Mutations in a nanobody designed against ubiquitin-like protein 3

The target was mouse ubiquitin-like protein 3: MSSHVPADMINLRLILVSGKTKEFLFSPNDSASDIAKHVYDNWPMDWEEEQVSSPNILRLIYQGRFLHGNVTLGALKLPFGKTTVMHLVARETLPEPNSQGQRNREKTGESNCC

The starting nanobody binder, numbered sequentially like the target, was: EVQLVESGGGLVKPGGSLRLSCAASGFTISDYFMAWFRQAPGKEREFVSAIIPDDLEQYARSVKGRFTISRDNAKNSLYLQMNSLRAEDTAVYYCAAIDPRYTTSYYGGIDYWGQGTLVTVSS

Here is the predicted structure of the unmutated complex.
Amino acid sequence: MSSHVPADMINLRLILVSGKTKEFLFSPNDSASDIAKHVYDNWPMDWEEEQVSSPNILRLIYQGRFLHGNVTLGALKLPFGKTTVMHLVARETLPEPNSQGQRNREKTGESNCC
Amino acid sequence: EVQLVESGGGLVKPGGSLRLSCAASGFTISDYFMAWFRQAPGKEREFVSAIIPDDLEQYARSVKGRFTISRDNAKNSLYLQMNSLRAEDTAVYYCAAIDPRYTTSYYGGIDYWGQGTLVTVSS
């Protein structure tokens, strides 16, 4: 008996670069970060070889583009009741932050001593 | 038409090195996830390594630290540097391509396969 696909849910088929796939149900309110954490917490048994150390390194790719972590499925206007394919990849090394603004972690001590 | 042609396989002693090449034609590899898979006799095909856009590299646990994937977009070619080879690395190695823009792949997302190149690690 197949699982239910509620009319208000989005079915994602996640594909690893290894070619393994698994389908998950999400709501339109789930963000890319929420999806990554859910998949990490419910890691399929047959994906053991692809296991990652943290949900924070998981990224979704949709239509050839990385999704920003706060993008929701509703913002992508994905169809309910249909399967949407995305790639799930590991990004263990984040790009070095070439911040355009000022980042002044260590200089904010305006000391008025003495 | 799409072709992936692997080369560089051969016989090597344990602890040795080989470099595999995969020449692609009919598409631009920089637009694709490019990967290496392998199949040992009597075993299922298994993932070895992939390189995705932004040059992010993925490795199977069994090869991490020993194998290095790379590509040369100007030559439209994918490479696998295999160091510290072991007997369990003996397999036919396949180049593979995945178009990340397609949402219709029903069977694991591999759009194209090469014909394979044999690597034998033996004393």
């Amino acid at each position: 008996m197949s699982s239910h696909v509620p009319a208000d849910m989005i079915n994602l088929r996640l594909i690893l670069v290894s070619g393994k796939t698994k389908e998950f149900l999400f709501s339109p309110n789930d963000s890319a970060s929420d999806i990554a954490k859910h998949v990490y917490d419910n890691w399929p048994m047959d994906w053991e070889e692809e296991q990652v150390s943290s949900p924070n390194i998981l990224r979704l790719i949709y239509q050839g583009r990385f999704l920003h972590g706060n993008v929701t499925l509703g913002a992508l206007k994905l169809p309910f009741g249909k399967t949407t394919v995305m790639h799930l990849v590991a990004r263990e090394t984040l790009p070095e932050p070439n911040s355009q603004g000022q980042r002044n972690r260590e200089k904010t001590g305006e000391s008025n001593c003495c | 038409e799409v072709q992936l042609v692997e080369s560089g396989g051969g016989l090597v002693k344990p602890g040795g090195s080989l470099r595999l090449s995969c020449a692609a034609s009919g598409f631009t590899i920089s637009d694709y996830f490019m990967a290496w898979f392998r199949q040992a006799p009597g075993k299922e095909r298994e993932f070895v390594s992939a390189i995705i856009p932004d040059d992010l590299e993925q490795y199977a646990r069994s090869v991490k630290g020993r194998f290095t994937i790379s590509r040369d977009n100007a030559k439209n070619s994918l490479y696998l540097q295999m160091n510290s080879l072991r007997a369990e690395d003996t397999a036919v190695y396949y180049c593979a391509a995945i178009d990340p823009r397609y949402t219709t792949s029903y069977y694991g997302g591999i759009d194209y396969w090469g014909q394979g190149t044999l690597v034998t690690v033996s004393s």

All structures and binding outcomes described here were computed rather than measured.

The first mutant combined Phe33→Leu in CDR1 with Tyr106→Ser in CDR3. Phe33 had rested against target Val17, Ile61 and His87, while Tyr106 only grazed target Arg13. Predicted affinity decreased relative to the starting design, which remained the template, the best design so far and the basis for the next mutant. Leu33 kept only His87, suggesting that the smaller side chain covered this largely nonpolar patch poorly, although the two mutations were not separated.

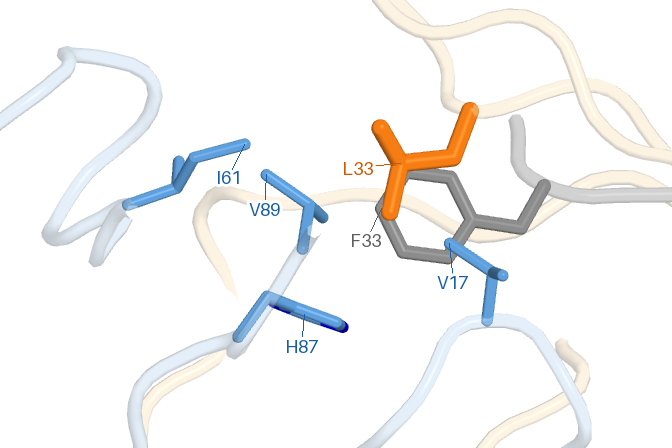
Phe33→Leu is shown with target Val17, Ile61, His87 and Val89, the old side chain in gray, the new in orange and target residues in blue. Each close-up shows one of several predicted models, with close polar atoms joined by dashes; some don't hold up in repeat predictions, and the text doesn't count them.

Ile52→Trp and Pro100→Thr were made together. Ile52 had touched target Val89, and Pro100 had lain against target Gly64, their backbones hydrogen bonded. For this mutant, the predicted strength of binding shrank sharply. The binder could not be placed reliably, so no new contacts could be assigned. Crowding by tryptophan or loss of proline's rigidity may have been responsible.

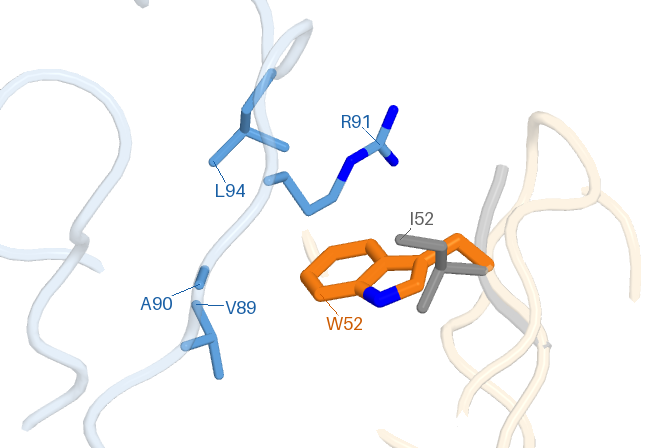
Ile52→Trp is shown near target Val89, Ala90, Arg91 and Leu94, with the old binder overlaid on the new pose.

Gln58→Lys altered a CDR2 residue that contacted target Val17 and hydrogen bonded to the backbone of target Ala90. The mutation appeared detrimental to predicted binding. Lys58 kept both interactions and also packed against Ala90, but binder Lys64 lost its salt bridge to target Glu92, while binder Arg61 gained one to target Glu48. This exchange did not clearly explain the decline.

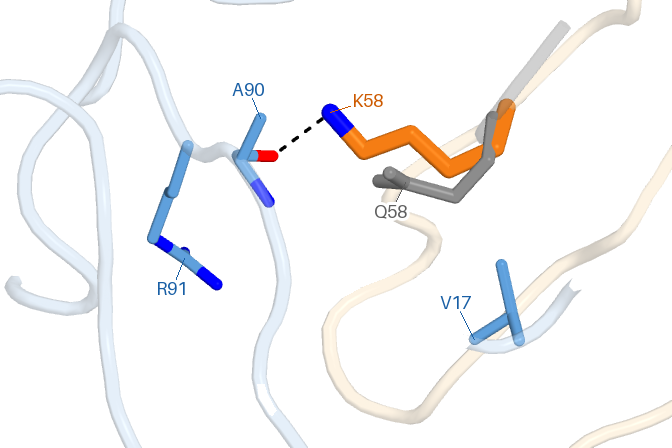
Gln58→Lys is shown with target Val17, Ala90 and Arg91.

Ile98→His was introduced in CDR3, where isoleucine had only brushed target Val17 and His87. The computed outcome for binding was a decline. His98 packed against His87 and hydrogen bonded to it, but binder Arg61 and Lys64 lost their bonds to target Glu48 and Glu92. The new hydrogen bond may not have repaid the cost of fitting a polar ring here.

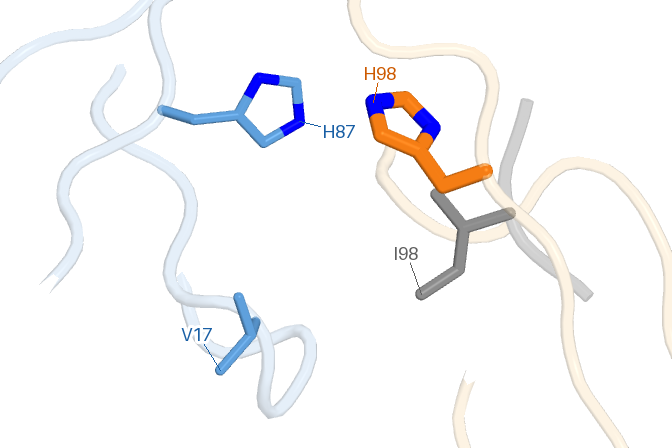
Ile98→His is shown with target Val17 and His87.

The next mutant carried Pro53→Leu and Thr103→Ile. Pro53 had made marginal contact with target Phe66, and Thr103 with target Tyr62, Gln63 and Val85. Predicted affinity increased greatly, and this mutant became the template. Leu53 lay against target Ile61, Gly64, Arg65 and Phe66, whereas Ile103 remained peripheral. Leucine plausibly covered a hydrophobic surface that proline could hardly reach, although neither mutation was tested alone.

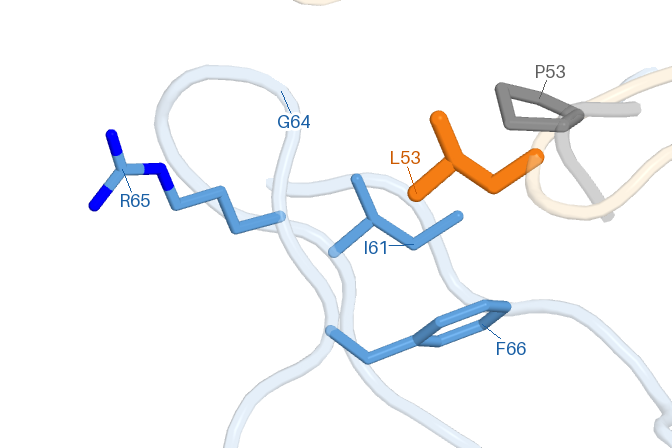
Pro53→Leu is shown with target Ile61, Gly64, Arg65 and Phe66.

Gln58→Lys was repeated on the new template, where glutamine still met target Val17 and the Ala90 backbone. The modelled strength of binding shrank. Lys58 retained these contacts and formed a salt bridge with target Glu92, but binder Lys64 lost its own bridge to that residue, and binder Phe37 left target Ser18. The new charge pair thus seemed merely to replace an existing one.

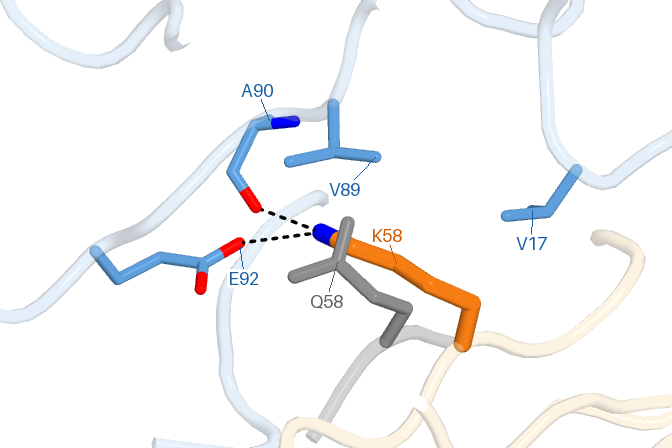
Gln58→Lys is shown with target Val17, Val89, Ala90 and Glu92.

Gln58→Lys, at the same Val17 and Ala90 contact, was then paired with Tyr107→Arg, which replaced a tyrosine that grazed target Arg13. The pair appeared inconsequential for predicted binding and was not carried forward. Lys58 preserved glutamine's contacts, Arg107 found no lasting partner, and binder Ile103 reached target Met86. Arg107 may have offset the lysine's cost indirectly.

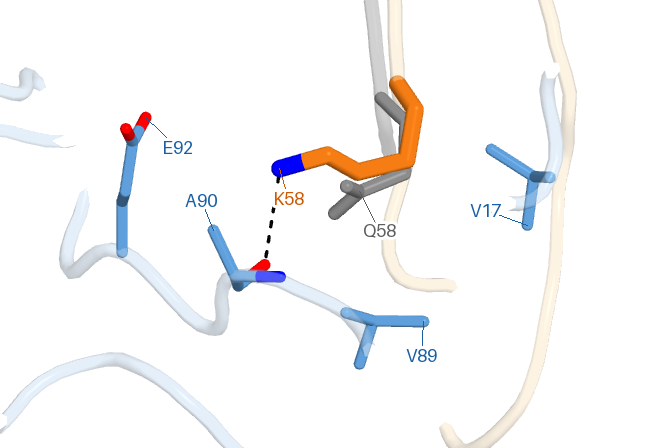
Gln58→Lys is shown beside target Val17, Val89, Ala90 and Glu92.

Leu53→Ile and Ile103→Ser were introduced next. Leu53 had covered target Ile61, Gly64, Arg65 and Phe66, and Ile103 had lightly touched target Tyr62 and Val85. The computed outcome for binding was a probable decline. Ile53 met the same residues as leucine, while Ser103 brushed only Val85. Reduced hydrophobic surface at position 103 was a possible, unconfirmed cause.

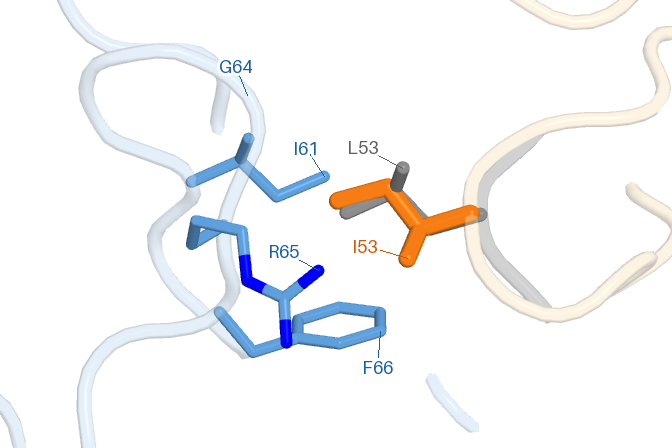
Leu53→Ile is shown with target Ile61, Gly64, Arg65 and Phe66.

Another mutant joined Leu53→Ile, on that same patch, with Tyr107→Arg, where tyrosine had skimmed target Arg13. Predicted affinity roughly matched that of the template, which was retained. Ile53 contacted target Ile61, Arg65 and Phe66, Arg107 had no stable contact, and binder Ile103 gained target Ile15 and Met86. Position 53 therefore seemed able to accept either branched aliphatic residue, at least in this combination.

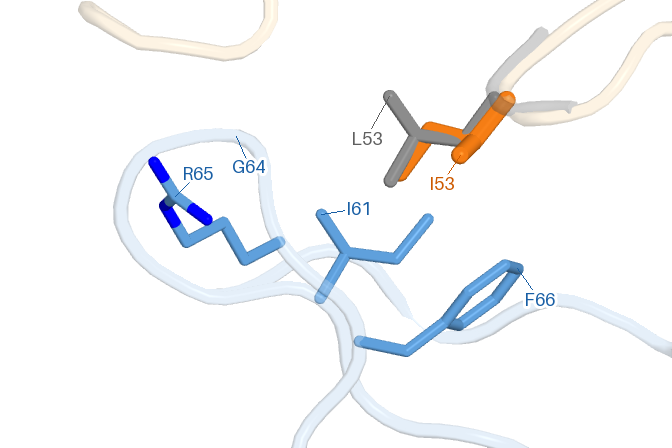
Leu53→Ile is shown beside target Ile61, Gly64, Arg65 and Phe66.

Asp54→Glu and Leu56→Asp changed CDR2 residues that engaged target Arg91, the aspartate through a salt bridge and the leucine through packing. For this mutant, the expected strength of binding shrank. Both new residues nevertheless formed salt bridges with Arg91, and Glu54 also touched target Phe66. Two neighbouring carboxylates may have repelled each other or been costly to strip of water, making them a poorer match than one acid and one hydrophobic residue.

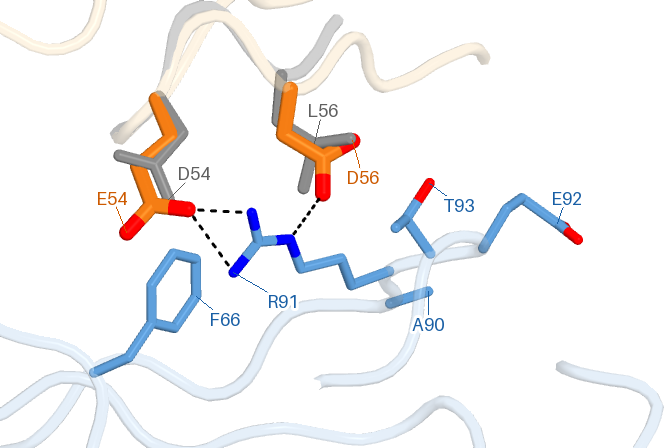
Asp54→Glu and Leu56→Asp are shown with target Phe66 and Ala90 through Thr93.

Tyr102→Lys replaced a CDR3 residue that had no consistent contact with the target. The mutation appeared inconsequential for modelled binding and was not kept. Lys102 was equally unengaged, as might be expected of a position facing solvent. New contacts elsewhere, including binder Tyr106 against target Ile15, brought no evident benefit.

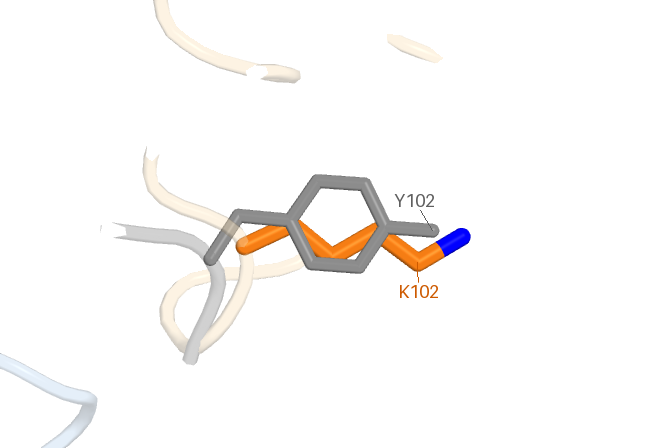
Tyr102→Lys is shown with no target residue close enough to draw.

Gln58→Tyr was combined with Gly108→Phe. Gln58 had engaged target Val17 and the Ala90 backbone, and Gly108 had sat at the edge of target Ile15, Gly19 and Thr21. Predicted affinity increased, and both mutations entered the template. In a shifted pose, Tyr58 kept the backbone hydrogen bond and packed against Val17 and Ala90, while Phe108 only grazed Gly19 and Thr21. Added aromatic surface may have outweighed the loss of the salt bridge from binder Lys64 to target Glu92, but the gain could not be assigned to either mutation.

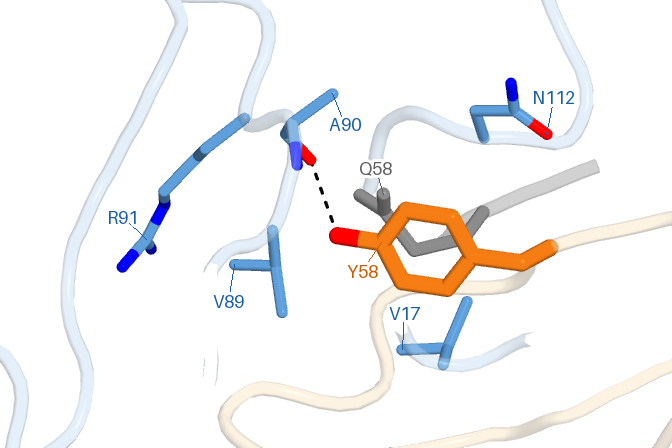
Gln58→Tyr is shown with target Val17, Val89, Ala90, Arg91 and Asn112.

Tyr102→Lys was made again on this template, in which tyrosine still lacked a target partner. The computed outcome for binding was essentially no change, and the template stood. The pose shifted and binder Arg61 gained a salt bridge to target Glu48, but Lys102 remained free, again suggesting that this side chain contributed little.

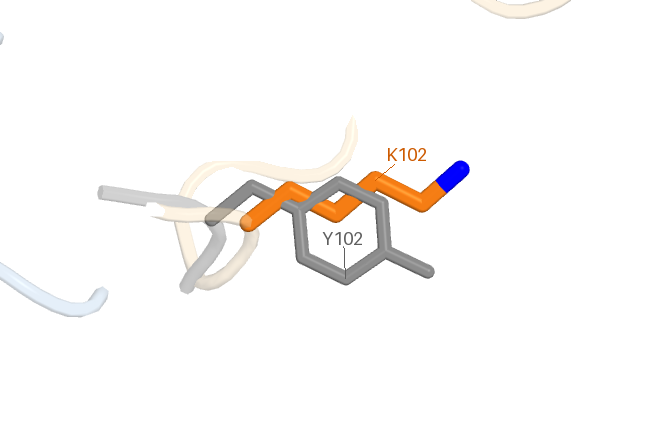
Tyr102→Lys is shown without target residues, none being near enough.

The following mutant carried Ile52→Met and Asp55→Leu. Ile52 had rested on target Val17 and Val89, whereas Asp55 had no persistent target contact. Predicted affinity decreased greatly relative to the template. No dependable arrangement of the complex emerged. Methionine may have fitted the valines poorly, or removing the aspartate may have disturbed the CDR2 loop.

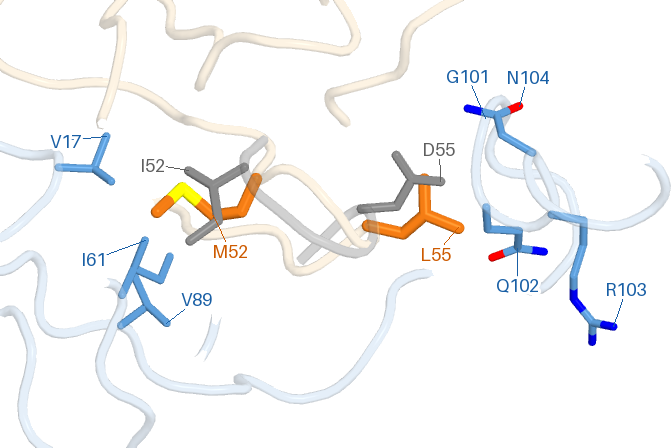
Ile52→Met and Asp55→Leu are shown near target Val17, Ile61, Val89 and Gly101 through Asn104, with the old binder overlaid on the new pose.

Asp55→Phe changed that same noncontacting aspartate on its own. The predicted strength of binding shrank sharply. Phe55 scarcely reached target Arg91, and as the pose shifted, binder Leu53 lost target Ile61 and binder Asp54 lost its salt bridge to Arg91. Aspartate often stabilizes turns, so Asp55 may have held its neighbours in position, a role that would fit both mutants with a hydrophobic residue here.

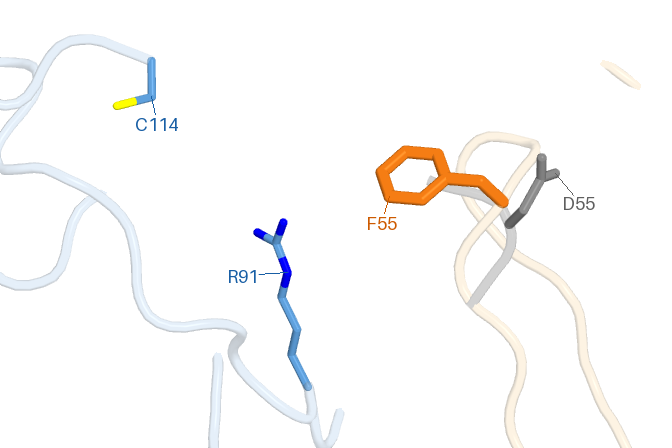
Asp55→Phe is shown with target Arg91 and Cys114.

Ile98→Tyr replaced a side chain in slight contact with target His87. The mutation appeared detrimental to predicted binding. Like histidine before it, Tyr98 packed against His87 and hydrogen bonded to it, this time with a shift in pose. Both results suggested that a polar ring was harder to accommodate here than isoleucine, despite the added bond.

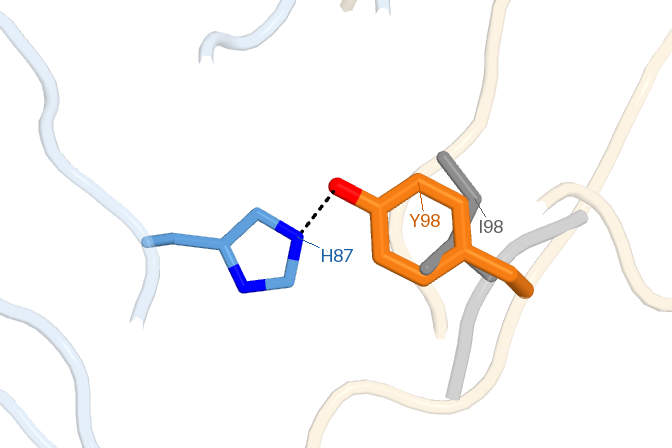
Ile98→Tyr is shown with target His87.

Glu57→Tyr and Pro100→Leu were introduced together. Glu57 had brushed target Ser111, and Pro100 had maintained its packing and backbone hydrogen bond with target Gly64. The computed outcome for binding was a large decline. The binder's placement was too uncertain to define contacts. Both mutants lacking Pro100 behaved this way, consistent with proline shaping CDR3 for Gly64, although each carried a second mutation.

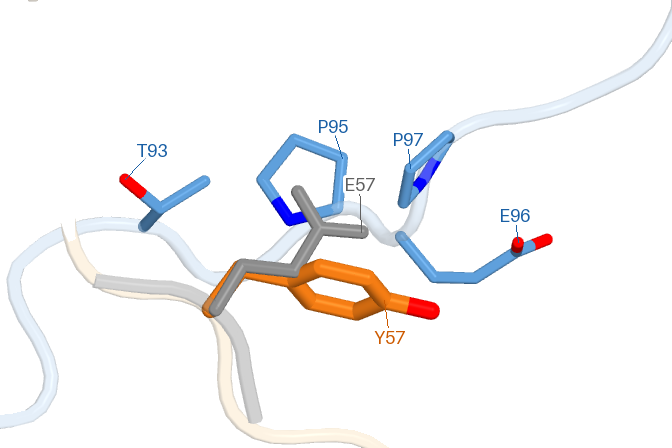
Glu57→Tyr is shown near target Thr93, Pro95, Glu96 and Pro97, with the old binder overlaid on the new pose.

Glu57→Gln removed the charge from the residue that skimmed target Ser111. Predicted affinity was about level with that of the template, which was kept. Gln57 made no lasting contact, and in a shifted pose binder Phe37 returned to target Ser18. The negative charge at position 57 thus seemed dispensable.

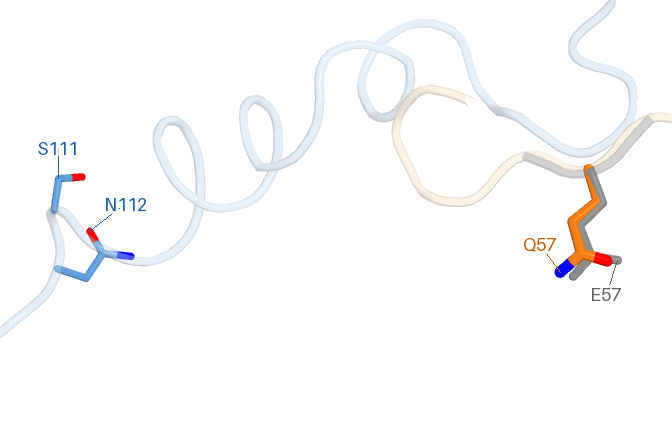
Glu57→Gln is shown with target Ser111 and Asn112.

Ile110→Val shortened a CDR3 residue with no regular target contact. The predicted strength of binding grew slightly, and the mutant became the template. Val110 also stayed off the target, but the pose shifted and binder Phe108 settled against target Gly19. Any benefit was probably indirect, through a small adjustment of the loop.

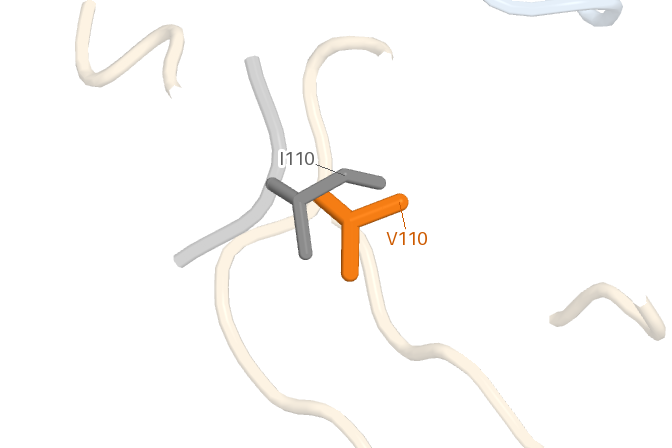
Ile110→Val is shown with no target residue near enough to include.

The best design overall carried Pro53→Leu, Gln58→Tyr, Thr103→Ile, Gly108→Phe and Ile110→Val. It was predicted to bind far better than the starting design, with a confidently modelled interface.

Its sequence was: EVQLVESGGGLVKPGGSLRLSCAASGFTISDYFMAWFRQAPGKEREFVSAIILDDLEYYARSVKGRFTISRDNAKNSLYLQMNSLRAEDTAVYYCAAIDPRYITSYYFGVDYWGQGTLVTVSS

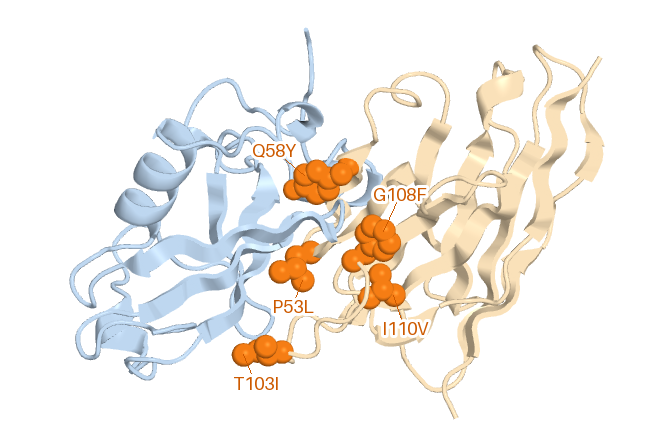
The final complex is shown with the target in pale blue, the binder in pale orange and side chains that differ from the start as orange spheres.

Overall, the predictions favored a binder that covered the target's nonpolar surface around Val17, Ile61, Phe66 and Val89, largely through CDR2. In the binder, this meant isoleucine at 52, leucine or possibly isoleucine at 53, and tyrosine at 58, which combined packing with a hydrogen bond to the target Ala90 backbone. Target Arg91 was best met by one acid and one hydrophobic residue, binder Asp54 and Leu56. Outside CDR2, binder Phe33 covered target Ile61 and His87, and framework Phe37 and Phe47 covered the target's Val17–Ser18 loop. In CDR3, Pro100, Ile103 and Phe108 lay against target Gly64, Val85 and Gly19, respectively, and valine was slightly preferred at 110. Several of these preferences rested on paired mutations, and the framework positions were never varied.

The predictions tolerated glutamine at binder position 57 and lysine at 102. They disfavored hydrophobic replacements for Asp55, polar rings at 98, lysine alone at 58, the Glu54 and Asp56 pair, and every mutant that gave up Phe33, Ile52 or Pro100. An extra hydrogen bond or salt bridge was no assurance of better predicted binding, and the favored designs instead added nonpolar packing while keeping the residues that appeared to shape the loops.